# Nanobody substitutions against a Chloroflexota VOC family protein

The target was a vicinal oxygen chelate (VOC) family protein from Chloroflexota, possibly a single domain of it.

Target sequence: MREDGMQVKGLTWLGLRTTQFEEMVKFFRDVMGMQPIRDDPEIAGFQLTNGTQLELYRPEEPFHAFFTTGPVVAFWVDDVDAARATMEAAGIEFIGPIQRAGKTRWNHFRAPDGTVFEILSRADEES

Starting nanobody: QVQLQESGGGLVQAGGSLRLSCAASGNIDSFYNVGWYRQAPGKEREFVAAIVVDGSLKYADSVKGRFTISRDNAKNTVYLQMNSLKPEDTAVYYCASGAGYYWGQGTQVTVSS

Predicted structure:
Amino acid sequence: MREDGMQVKGLTWLGLRTTQFEEMVKFFRDVMGMQPIRDDPEIAGFQLTNGTQLELYRPEEPFHAFFTTGPVVAFWVDDVDAARATMEAAGIEFIGPIQRAGKTRWNHFRAPDGTVFEILSRADEES
Amino acid sequence: QVQLQESGGGLVQAGGSLRLSCAASGNIDSFYNVGWYRQAPGKEREFVAAIVVDGSLKYADSVKGRFTISRDNAKNTVYLQMNSLKPEDTAVYYCASGAGYYWGQGTQVTVSS
């Protein structure tokens, strides 16, 4: 087990910006049989049976405009703050500050070839 | 529970200016991922401006050059500076985060001719 918060425990989320939003929603819902959990005009979300989530974004959705290198995968880590520090020391470029919602923390980064990925962790809500 | 609160709306004459504020409480995204939307009576809600987490600013074509979105980290607040206001800017303005995951209650902006 890594003590710097970099134990990658799994893939926990996938986001995809697509110019064929309606067709892709239909594909994941009807062909792949995924359970819808979000159905907004510019965002669709699905829950997988193992707890992983998949989100689709229209190009007009502004907050994921930088999703330009294909599907963005979130790696589940113990501590996003510690993982970011370790990755920055290794020369990895992060996109913006760590984001937070409830107990969840995440941060997008570019892999060495420029591909956009994400690290994600959950914090104890009682602290 | 995340709460967003807009303020700064009001009545203003065409050509005038207003500054809207969006303050957040609770456990919320950083202010690098916040947007403004508006809804006029009888119309669908439309995008106005956003600060994206990569630092880029996005604006609807109808407001480019007149509206400026900005952030004050010390006050945990995002602003929308609205200049050269037109009657067609009349709407309820909403602050939203995370592509609409959280919404404020809205603030009325009325631009008279």
């Amino acid at each position: 087990m890594r003590e710097d918060g970099m134990q990658v425990k799994g893939l926990t989320w996938l986001g995809l910006r697509t110019t064929q939003f309606e067709e892709m929603v239909k594909f994941f819902r009807d062909v792949m049989g995924m359970q819808p959990i979000r159905d907004d005009p510019e965002i669709a979300g699905f829950q997988l049976t193992n707890g992983t989530q998949l989100e689709l974004y229209r190009p007009e959705e502004p907050f994921h405009a930088f999703f330009t290198t294909g599907p963005v995968v979130a790696f589940w880590v113990d501590d996003v703050d510690a993982a970011r520090a370790t990755m920055e020391a290794a020369g990895i470029e992060f996109i913006g500050p760590i984001q937070r919602a409830g107990k969840t923390r995440w941060n997008h980064f570019r892999a060495p070839d420029g591909t956009v990925f994400e690290i994600l962790s959950r914090a104890d809500e009682e602290s | 529970q995340v709460q967003l609160q807009e303020s700064g709306g009001g009545l203003v004459q065409a050509g005038g200016s207003l500054r809207l504020s969006c303050a957040a409480s609770g456990n919320i995204d950083s202010f690098y991922n916040v947007g403004w939307y508006r809804q006029a009576p009888g119309k669908e809600r439309e995008f106005v401006a956003a600060i994206v987490v990569d630092g880029s600013l996005k604006y609807a074509d109808s407001v480019k050059g007149r509206f400026t979105i900005s952030r004050d980290n010390a006050k945990n607040t995002v602003y929308l500076q609205m200049n050269s206001l037109k009657p067609e800017d009349t709407a309820v303005y909403y602050c939203a985060s995370g592509a609409g995951y959280y919404w404020g209650q809205g603030t009325q902006v009325t631009v008279s001719s």

The site on the target combined a hydrophobic loop (Pro62, Phe63, Phe66), a charged patch (Arg38, Asp40, Glu42, Glu61) and a stretch of loop and strand from Ile95 to Gly102, with Trp106 nearby. Binding was never measured, and all structures and outcomes here were computed predictions. Residues are numbered sequentially along each chain, without an antibody scheme.

## The CDRs over the Phe63 loop and the Arg100 strand

Trial 1 introduced p.Asn27His/p.Asp29Tyr into CDR1 of the starting design. Asn27 had no lasting contact, and Asp29 only grazed target Arg100. The pair was predicted to be strongly deleterious. No reliable binding pose emerged, and the sparse original contacts did not explain so large an effect.

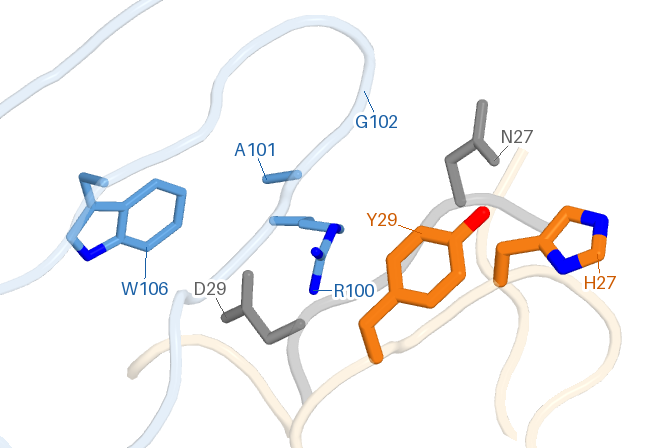
Substitutions p.Asn27His/p.Asp29Tyr are overlaid on the earlier pose, with old side chains in gray, new ones in orange and target Arg100, Ala101, Gly102 and Trp106 in blue. These views use one predicted model apiece and draw its polar contacts as dashes; the text counts only contacts that most of the models share.

Trial 2, p.Asp29Ser/p.Val52Ile, changed the same aspartate along with a CDR2 valine that rested on target Phe63 and Phe66. It was predicted to be deleterious. Ser29 hydrogen-bonded to target Arg100 and Ile52 additionally reached target Pro62, so the contacts showed no obvious loss. Removing a negative charge near the arginine may have mattered.

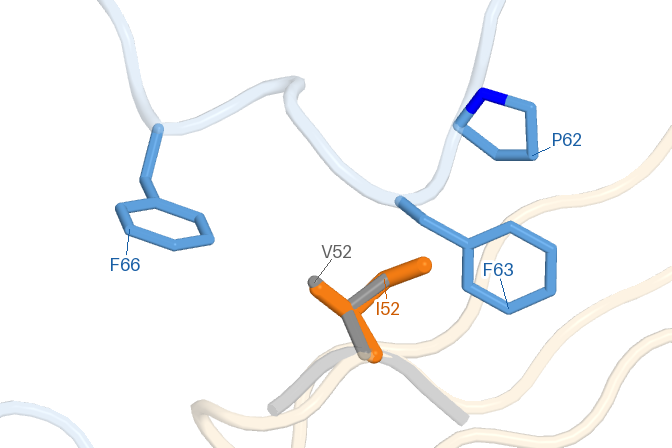
Substitution p.Val52Ile is shown with target Pro62, Phe63 and Phe66.

In trial 3, p.Ser30Thr/p.Ala50Pro replaced a CDR1 serine that brushed target Pro97 and Ile98 and a CDR2 alanine seated against target Pro62 and Phe63. The predicted effect was severely deleterious, and the nanobody could not be placed with any certainty. Proline may have distorted the strand leading into CDR2, although it was not tested alone.

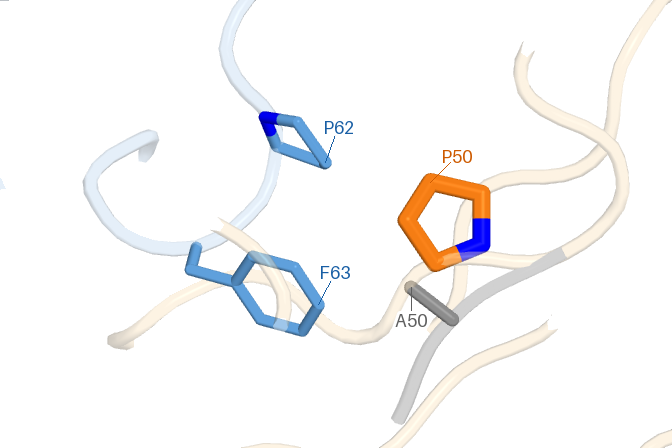
Substitution p.Ala50Pro is overlaid on the earlier pose beside target Pro62 and Phe63.

Trial 4 combined p.Ser30Thr/p.Gly100Pro/p.Tyr101Arg. Ser30 lay at the margin of the site, while in CDR3 Gly100 skimmed target Arg38 and Tyr101 had no steady partner. This set was predicted to be beneficial and became the current lead. Pro100 packed against target Ala101 and Trp106, and Arg101 formed a salt bridge with target Glu61, whereas Thr30 stayed marginal. The CDR3 gains plausibly outweighed two costs: Arg101 sat near the like-charged target Arg38, and binder Ala99 lost its backbone hydrogen bond to that residue.

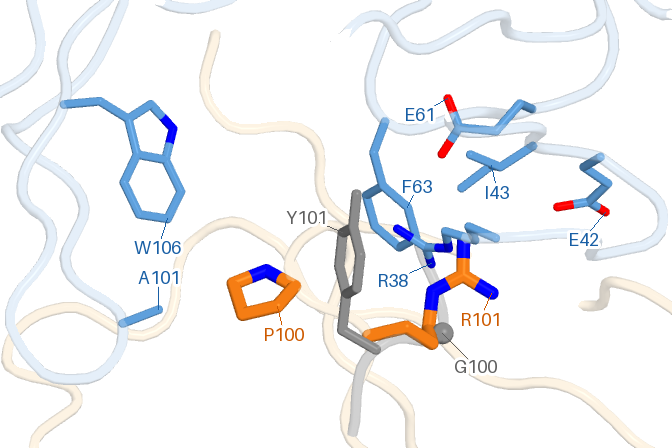
Substitutions p.Gly100Pro/p.Tyr101Arg appear among target Arg38, Glu42, Glu61, Ala101 and Trp106.

Trial 5 applied p.Thr30Ser/p.Val53Ile/p.Pro100Gly to this lead. Thr30 had grazed target Ile98, Val53 in CDR2 had lain against target Phe66 and Gln99, and Pro100 had met target Ala101 and Trp106. The combination was predicted to be deleterious. Ile53 added target Pro97, but Gly100 kept no stable contact, the pose moved, and Arg101 lost its salt bridge. A more flexible CDR3 was one possible cause.

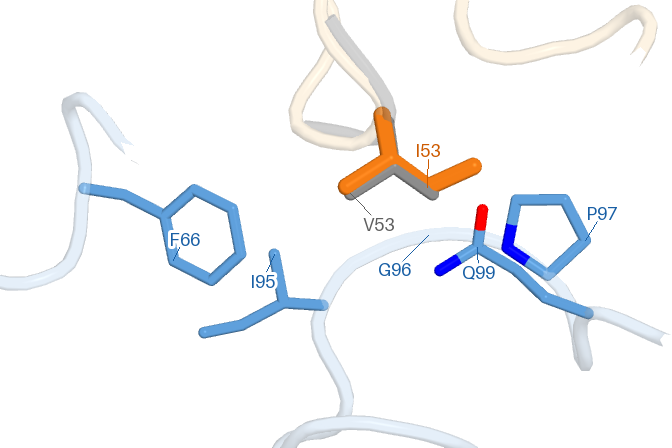
Substitution p.Val53Ile is shown near target Phe66, Pro97 and Gln99.

Trial 6, p.Val34Asn/p.Lys58Ser/p.Pro100Gly, exchanged the same proline together with Val34, which lightly touched target Phe63, and Lys58, which leaned on target Pro62 from CDR2. It too was predicted to be deleterious. Asn34 and Ser58 made only faint contact. In a shifted pose, CDR3 found other packing on target Phe63 and Ala101, but the bridge to target Glu61 disappeared. Both returns to glycine thus shared this loss, suggesting that Pro100 helped to position Arg101.

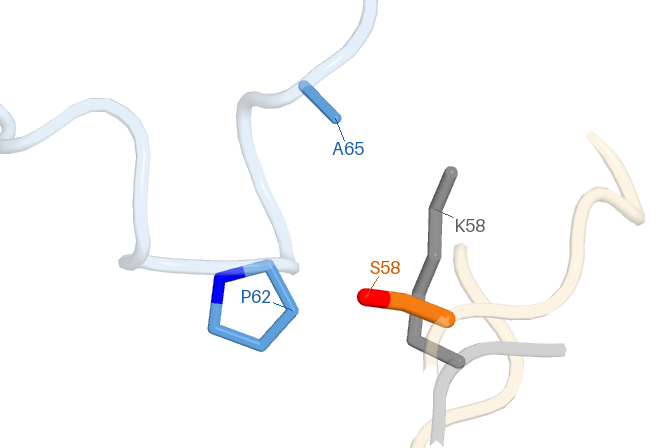
Substitution p.Lys58Ser is shown beside target Pro62 and Ala65.

## CDR1 and CDR2 around target Pro62, Pro97 and Gln99

Trial 7 made p.Asp29Trp/p.Asn33Met in CDR1. In the current lead, Asp29 formed a salt bridge with target Arg100, while Asn33 lay against target Phe63 and hydrogen-bonded to target Gln99. The change was predicted to be highly deleterious and gave no dependable pose. Larger, less polar side chains probably suited these polar partners poorly, though the two effects could not be separated.

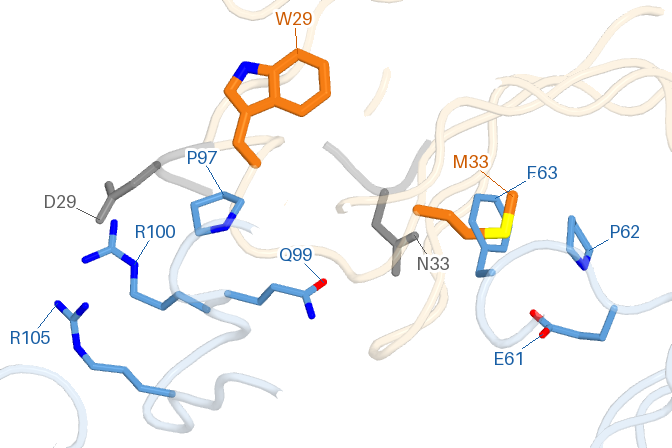
Substitutions p.Asp29Trp/p.Asn33Met are overlaid on the earlier pose with target Phe63, Gln99 and Arg100.

In trial 8, p.Tyr32His/p.Lys58Leu altered residues that rested on target Pro97 and Pro62, respectively. Predicted to be beneficial, both substitutions were carried forward. His32 and Leu58 kept the same partners, and leucine may have offered a better nonpolar match for a proline ring. Elsewhere, framework Tyr37 gained packing and a hydrogen bond with target Glu42, while binder Arg101 gained a salt bridge to target Asp40 and no longer sat close to target Arg38.

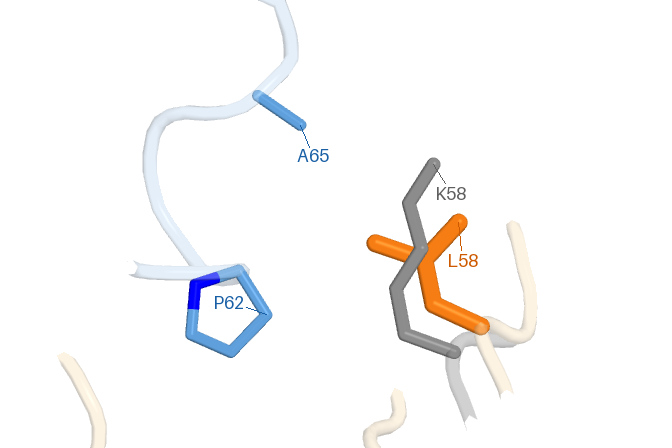
Substitution p.Lys58Leu appears with target Pro62 and Ala65.

## The charged patch and the hydrophobic loop

Trial 9 tested p.Asn33Ile/p.Arg101Pro. Asn33 touched target Phe63, and Arg101 by now paired with target Asp40, Glu42 and Glu61 while packing against target Ile43 and Phe63. A strongly deleterious effect was predicted, with no convincing arrangement of the complex. Losing the positive charge that faced this acidic cluster was a likely contributor.

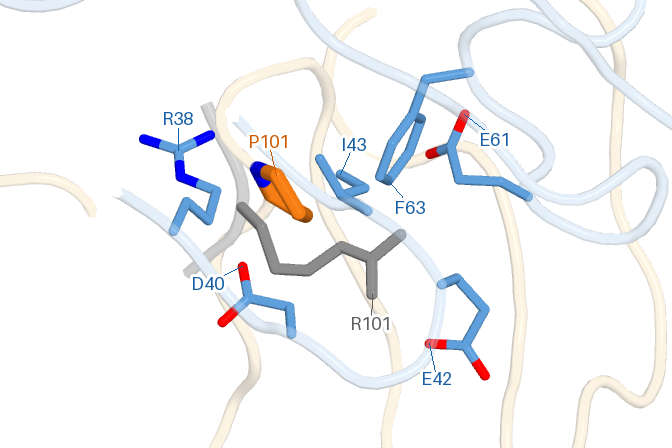
Substitution p.Arg101Pro is shown among target Arg38, Asp40, Glu42 and Glu61.

Trial 10, p.Val53Asp/p.Gly98Leu/p.Arg101Ile, replaced that arginine, the valine on target Phe66 and Gln99, and a CDR3 glycine just within reach of target Ile43, Glu61, Phe63 and His64. It was predicted to be severely deleterious, and the pose was left uncertain. Lost salt bridges, a charge against an aromatic ring and crowding at the former glycine could each have contributed.

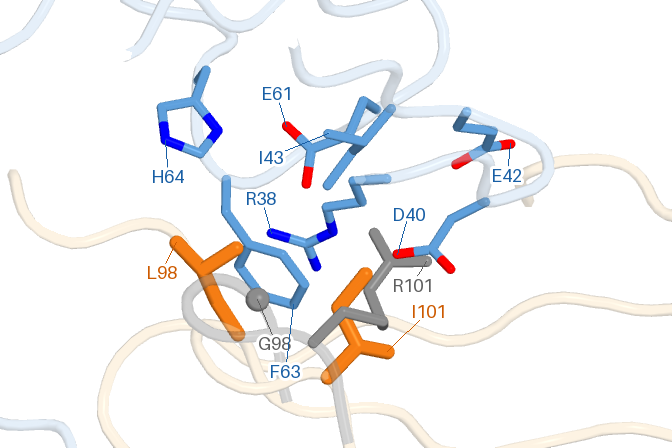
Substitutions p.Gly98Leu/p.Arg101Ile appear with target Asp40, Glu42, Ile43, Glu61 and Phe63.

Trial 11 placed p.Val52Trp/p.Asp54Met in CDR2. Val52 had nestled against target Phe63 and Phe66, and Asp54 had skirted target Phe66, Ile95 and Gly96. These substitutions were predicted to be highly deleterious. No trustworthy pose was found, perhaps because tryptophan was too large for the space beside the phenylalanines.

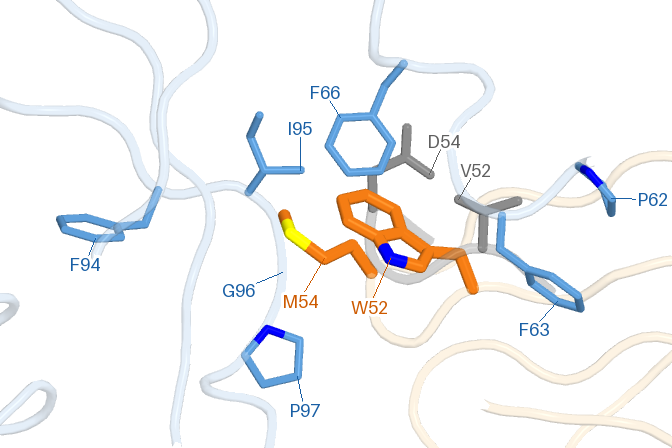
Substitutions p.Val52Trp/p.Asp54Met are overlaid on the earlier pose near target Phe63, Phe66, Ile95 and Gly96.

Trial 12, p.Asn33Val/p.Ser97Leu, changed two neighbors of target Phe63: Asn33 packed against it, and Ser97 grazed it from CDR3. The prediction was again strongly deleterious, with no settled placement of the nanobody. Position 33 may have needed polarity despite its aromatic neighbor, or leucine may have crowded CDR3.

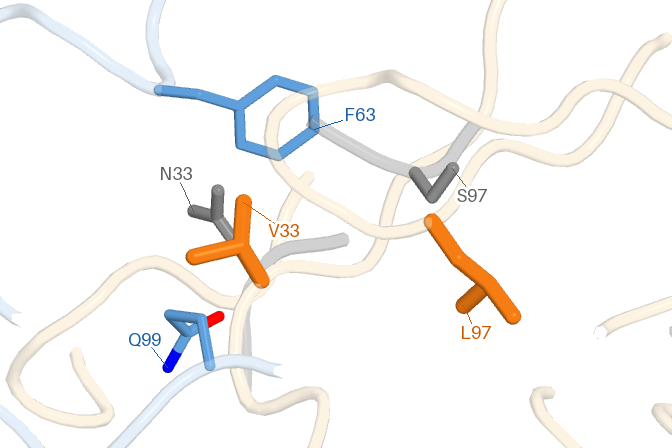
Substitutions p.Asn33Val/p.Ser97Leu are shown with target Phe63 and Gln99.

## The Pro97 to Gly102 segment and the surroundings of Phe63

In trial 13, p.Asp29Gln/p.His32Phe replaced the aspartate paired with target Arg100 and the histidine on target Pro97. The result was predicted to be deleterious. Gln29 and Phe32 preserved the packing, but neutral glutamine could not form the salt bridge, which made the lost charge a plausible explanation.

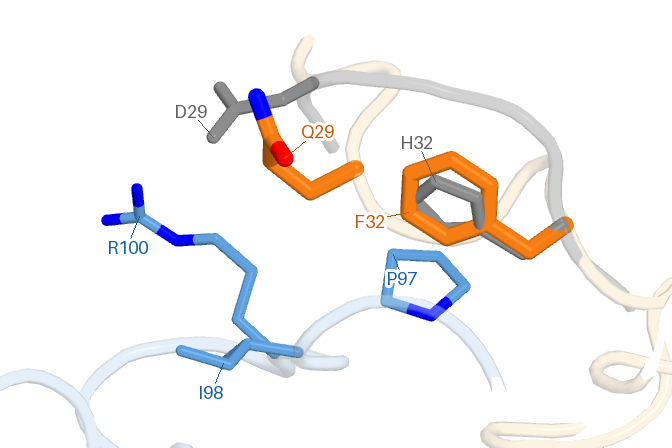
Substitutions p.Asp29Gln/p.His32Phe appear beside target Pro97, Ile98 and Arg100.

Trial 14 introduced p.Asn33Pro/p.Leu58Arg at residues lying on target Phe63 and Pro62, respectively. It was predicted to be severely deleterious. Pro33 still met target Phe63, and Arg58 reached target Pro62 and Ala65 but approached the positive target Arg17. The nanobody shifted, Tyr37 lost target Glu42, and Pro100 traded target Ala101 for Phe63. Charge repulsion or a proline-strained CDR1 could have driven the movement.

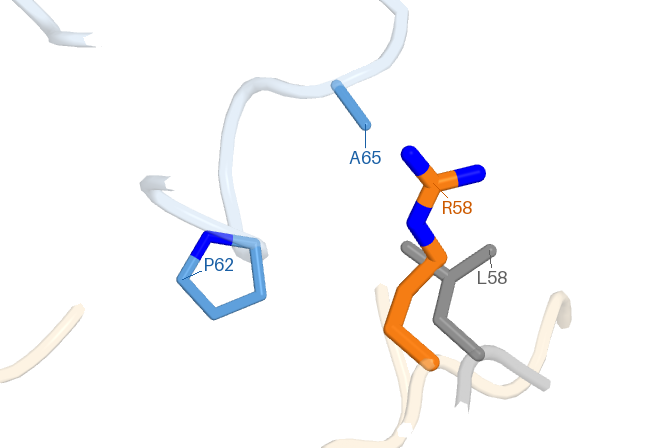
Substitution p.Leu58Arg is shown next to target Pro62 and Ala65.

Trial 15, p.Asn33Phe/p.Leu58Asn, revisited the same contacts with target Phe63 and Pro62. This pair was also predicted to be strongly deleterious, and it yielded no credible pose. Phenylalanine may have been too bulky and nonpolar for position 33, while asparagine offered less hydrophobic surface at position 58.

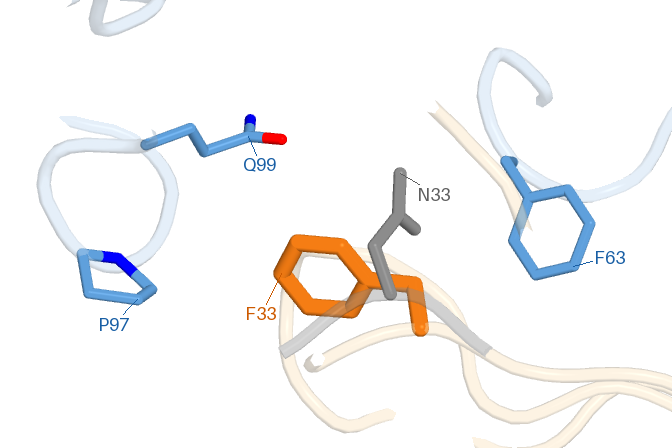
Substitution p.Asn33Phe is shown with target Phe63, Pro97 and Gln99.

Trial 16 made p.Val34Pro/p.Arg101Val. Val34 had only a glancing contact with target Phe63, whereas Arg101 engaged the acidic cluster. The predicted outcome was highly deleterious, leaving the binding mode unresolved. This matched the other removals of the arginine, although proline could also have disturbed the strand after CDR1.

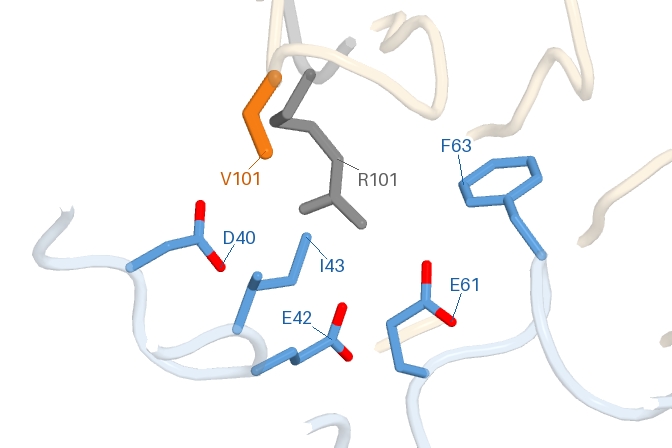
Substitution p.Arg101Val is overlaid on the earlier pose among target Asp40, Glu42, Ile43 and Glu61.

In trial 17, p.Thr30Ser/p.Ala96Leu changed a threonine that by then had no consistent partner and an alanine at the base of CDR3 that scarcely reached target Phe63. The pair was predicted to be beneficial and gave the new current lead. Leu96 packed against target Phe63, Ser30 brushed target Arg100, and binder Ala99 gained target Trp106, although binder Ala50 lost target Phe63. Leucine probably filled space beside the ring, but its contribution was not isolated.

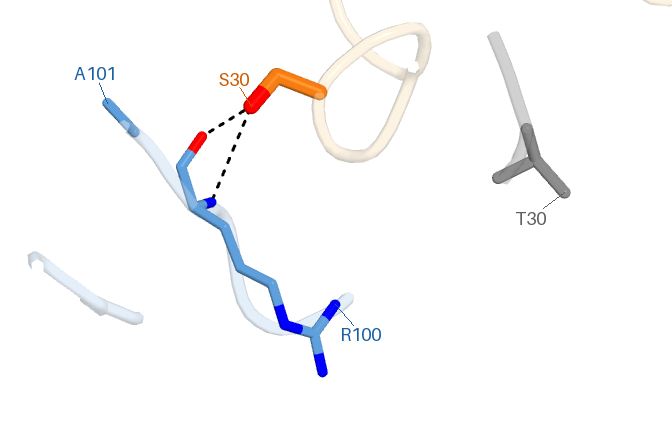
Substitution p.Thr30Ser is shown near target Arg100 and Ala101, with the old binder overlaid on the new pose.

Trial 18 tested p.His32Tyr/p.Asn33Asp. His32 rested on target Pro97, and Asn33 touched target Phe63 while hydrogen-bonding to target Gln99. The substitutions were predicted to be beneficial and were retained. Tyr32 and Asp33 kept the packing, though without that hydrogen bond. Asp29 left target Arg100 to pack against target Ala101 and hydrogen-bond to the backbone of target Gly102, and Ser30 settled against target Gln99. Aspartate, unlike the other replacements at position 33, preserved both the shape and the polar character of asparagine, which may have let CDR1 reseat favorably.

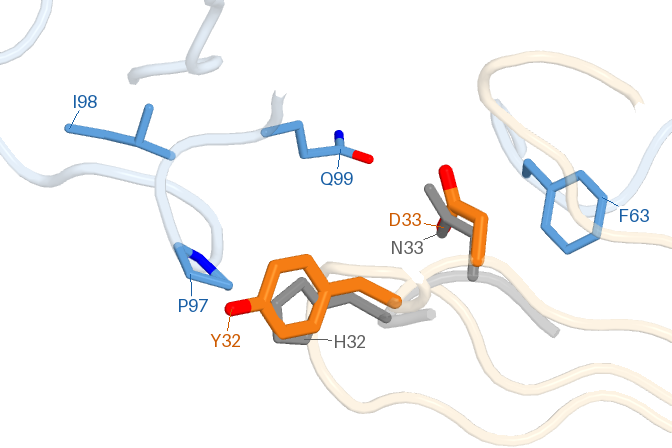
Substitutions p.His32Tyr/p.Asn33Asp appear with target Phe63, Pro97, Ile98 and Gln99.

## The whole interface

The design from trial 18 was the best overall, with a confidently modelled interface and a large predicted improvement over the start. Its net substitutions were p.Asn33Asp/p.Lys58Leu/p.Ala96Leu/p.Gly100Pro/p.Tyr101Arg, since positions 30 and 32 had returned to their original residues.

Final nanobody: QVQLQESGGGLVQAGGSLRLSCAASGNIDSFYDVGWYRQAPGKEREFVAAIVVDGSLLYADSVKGRFTISRDNAKNTVYLQMNSLKPEDTAVYYCLSGAPRYWGQGTQVTVSS

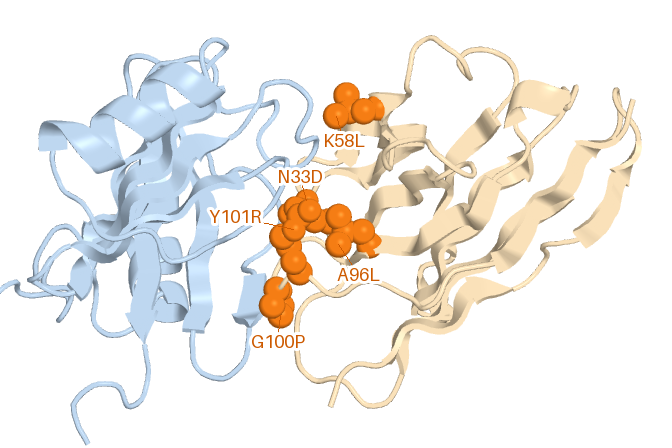
The final complex shows the target in pale blue and the binder in pale orange, with side chains that differ from the start as orange spheres.

Because substitutions always came in groups, preferences at single positions remained inferences. Over the target's Pro62, Phe63 and Phe66, the predictions favored a nonpolar surface built from binder Phe47, Ala50, Val52, Val53, Leu58 and Leu96. In CDR3 they favored arginine at 101 facing target Asp40 and Glu61, with Ala99 and a rigid Pro100 against target Trp106 and Ala101. Framework Tyr37 supplied a hydrogen bond to target Glu42.

In CDR1, the predictions favored aspartate at 29, a serine at 30 that hydrogen-bonded to the backbone of target Arg100, an aromatic ring at 32 over target Pro97, and a short polar side chain at 33. They disfavored designs with a nonpolar residue at 33, a replacement for Asp29 or Arg101, or glycine at 100. Designs with extra bulk at 52, 97 or 98, a charge at 53, arginine or a small polar residue at 58, or proline at 34 or 50 also fared poorly.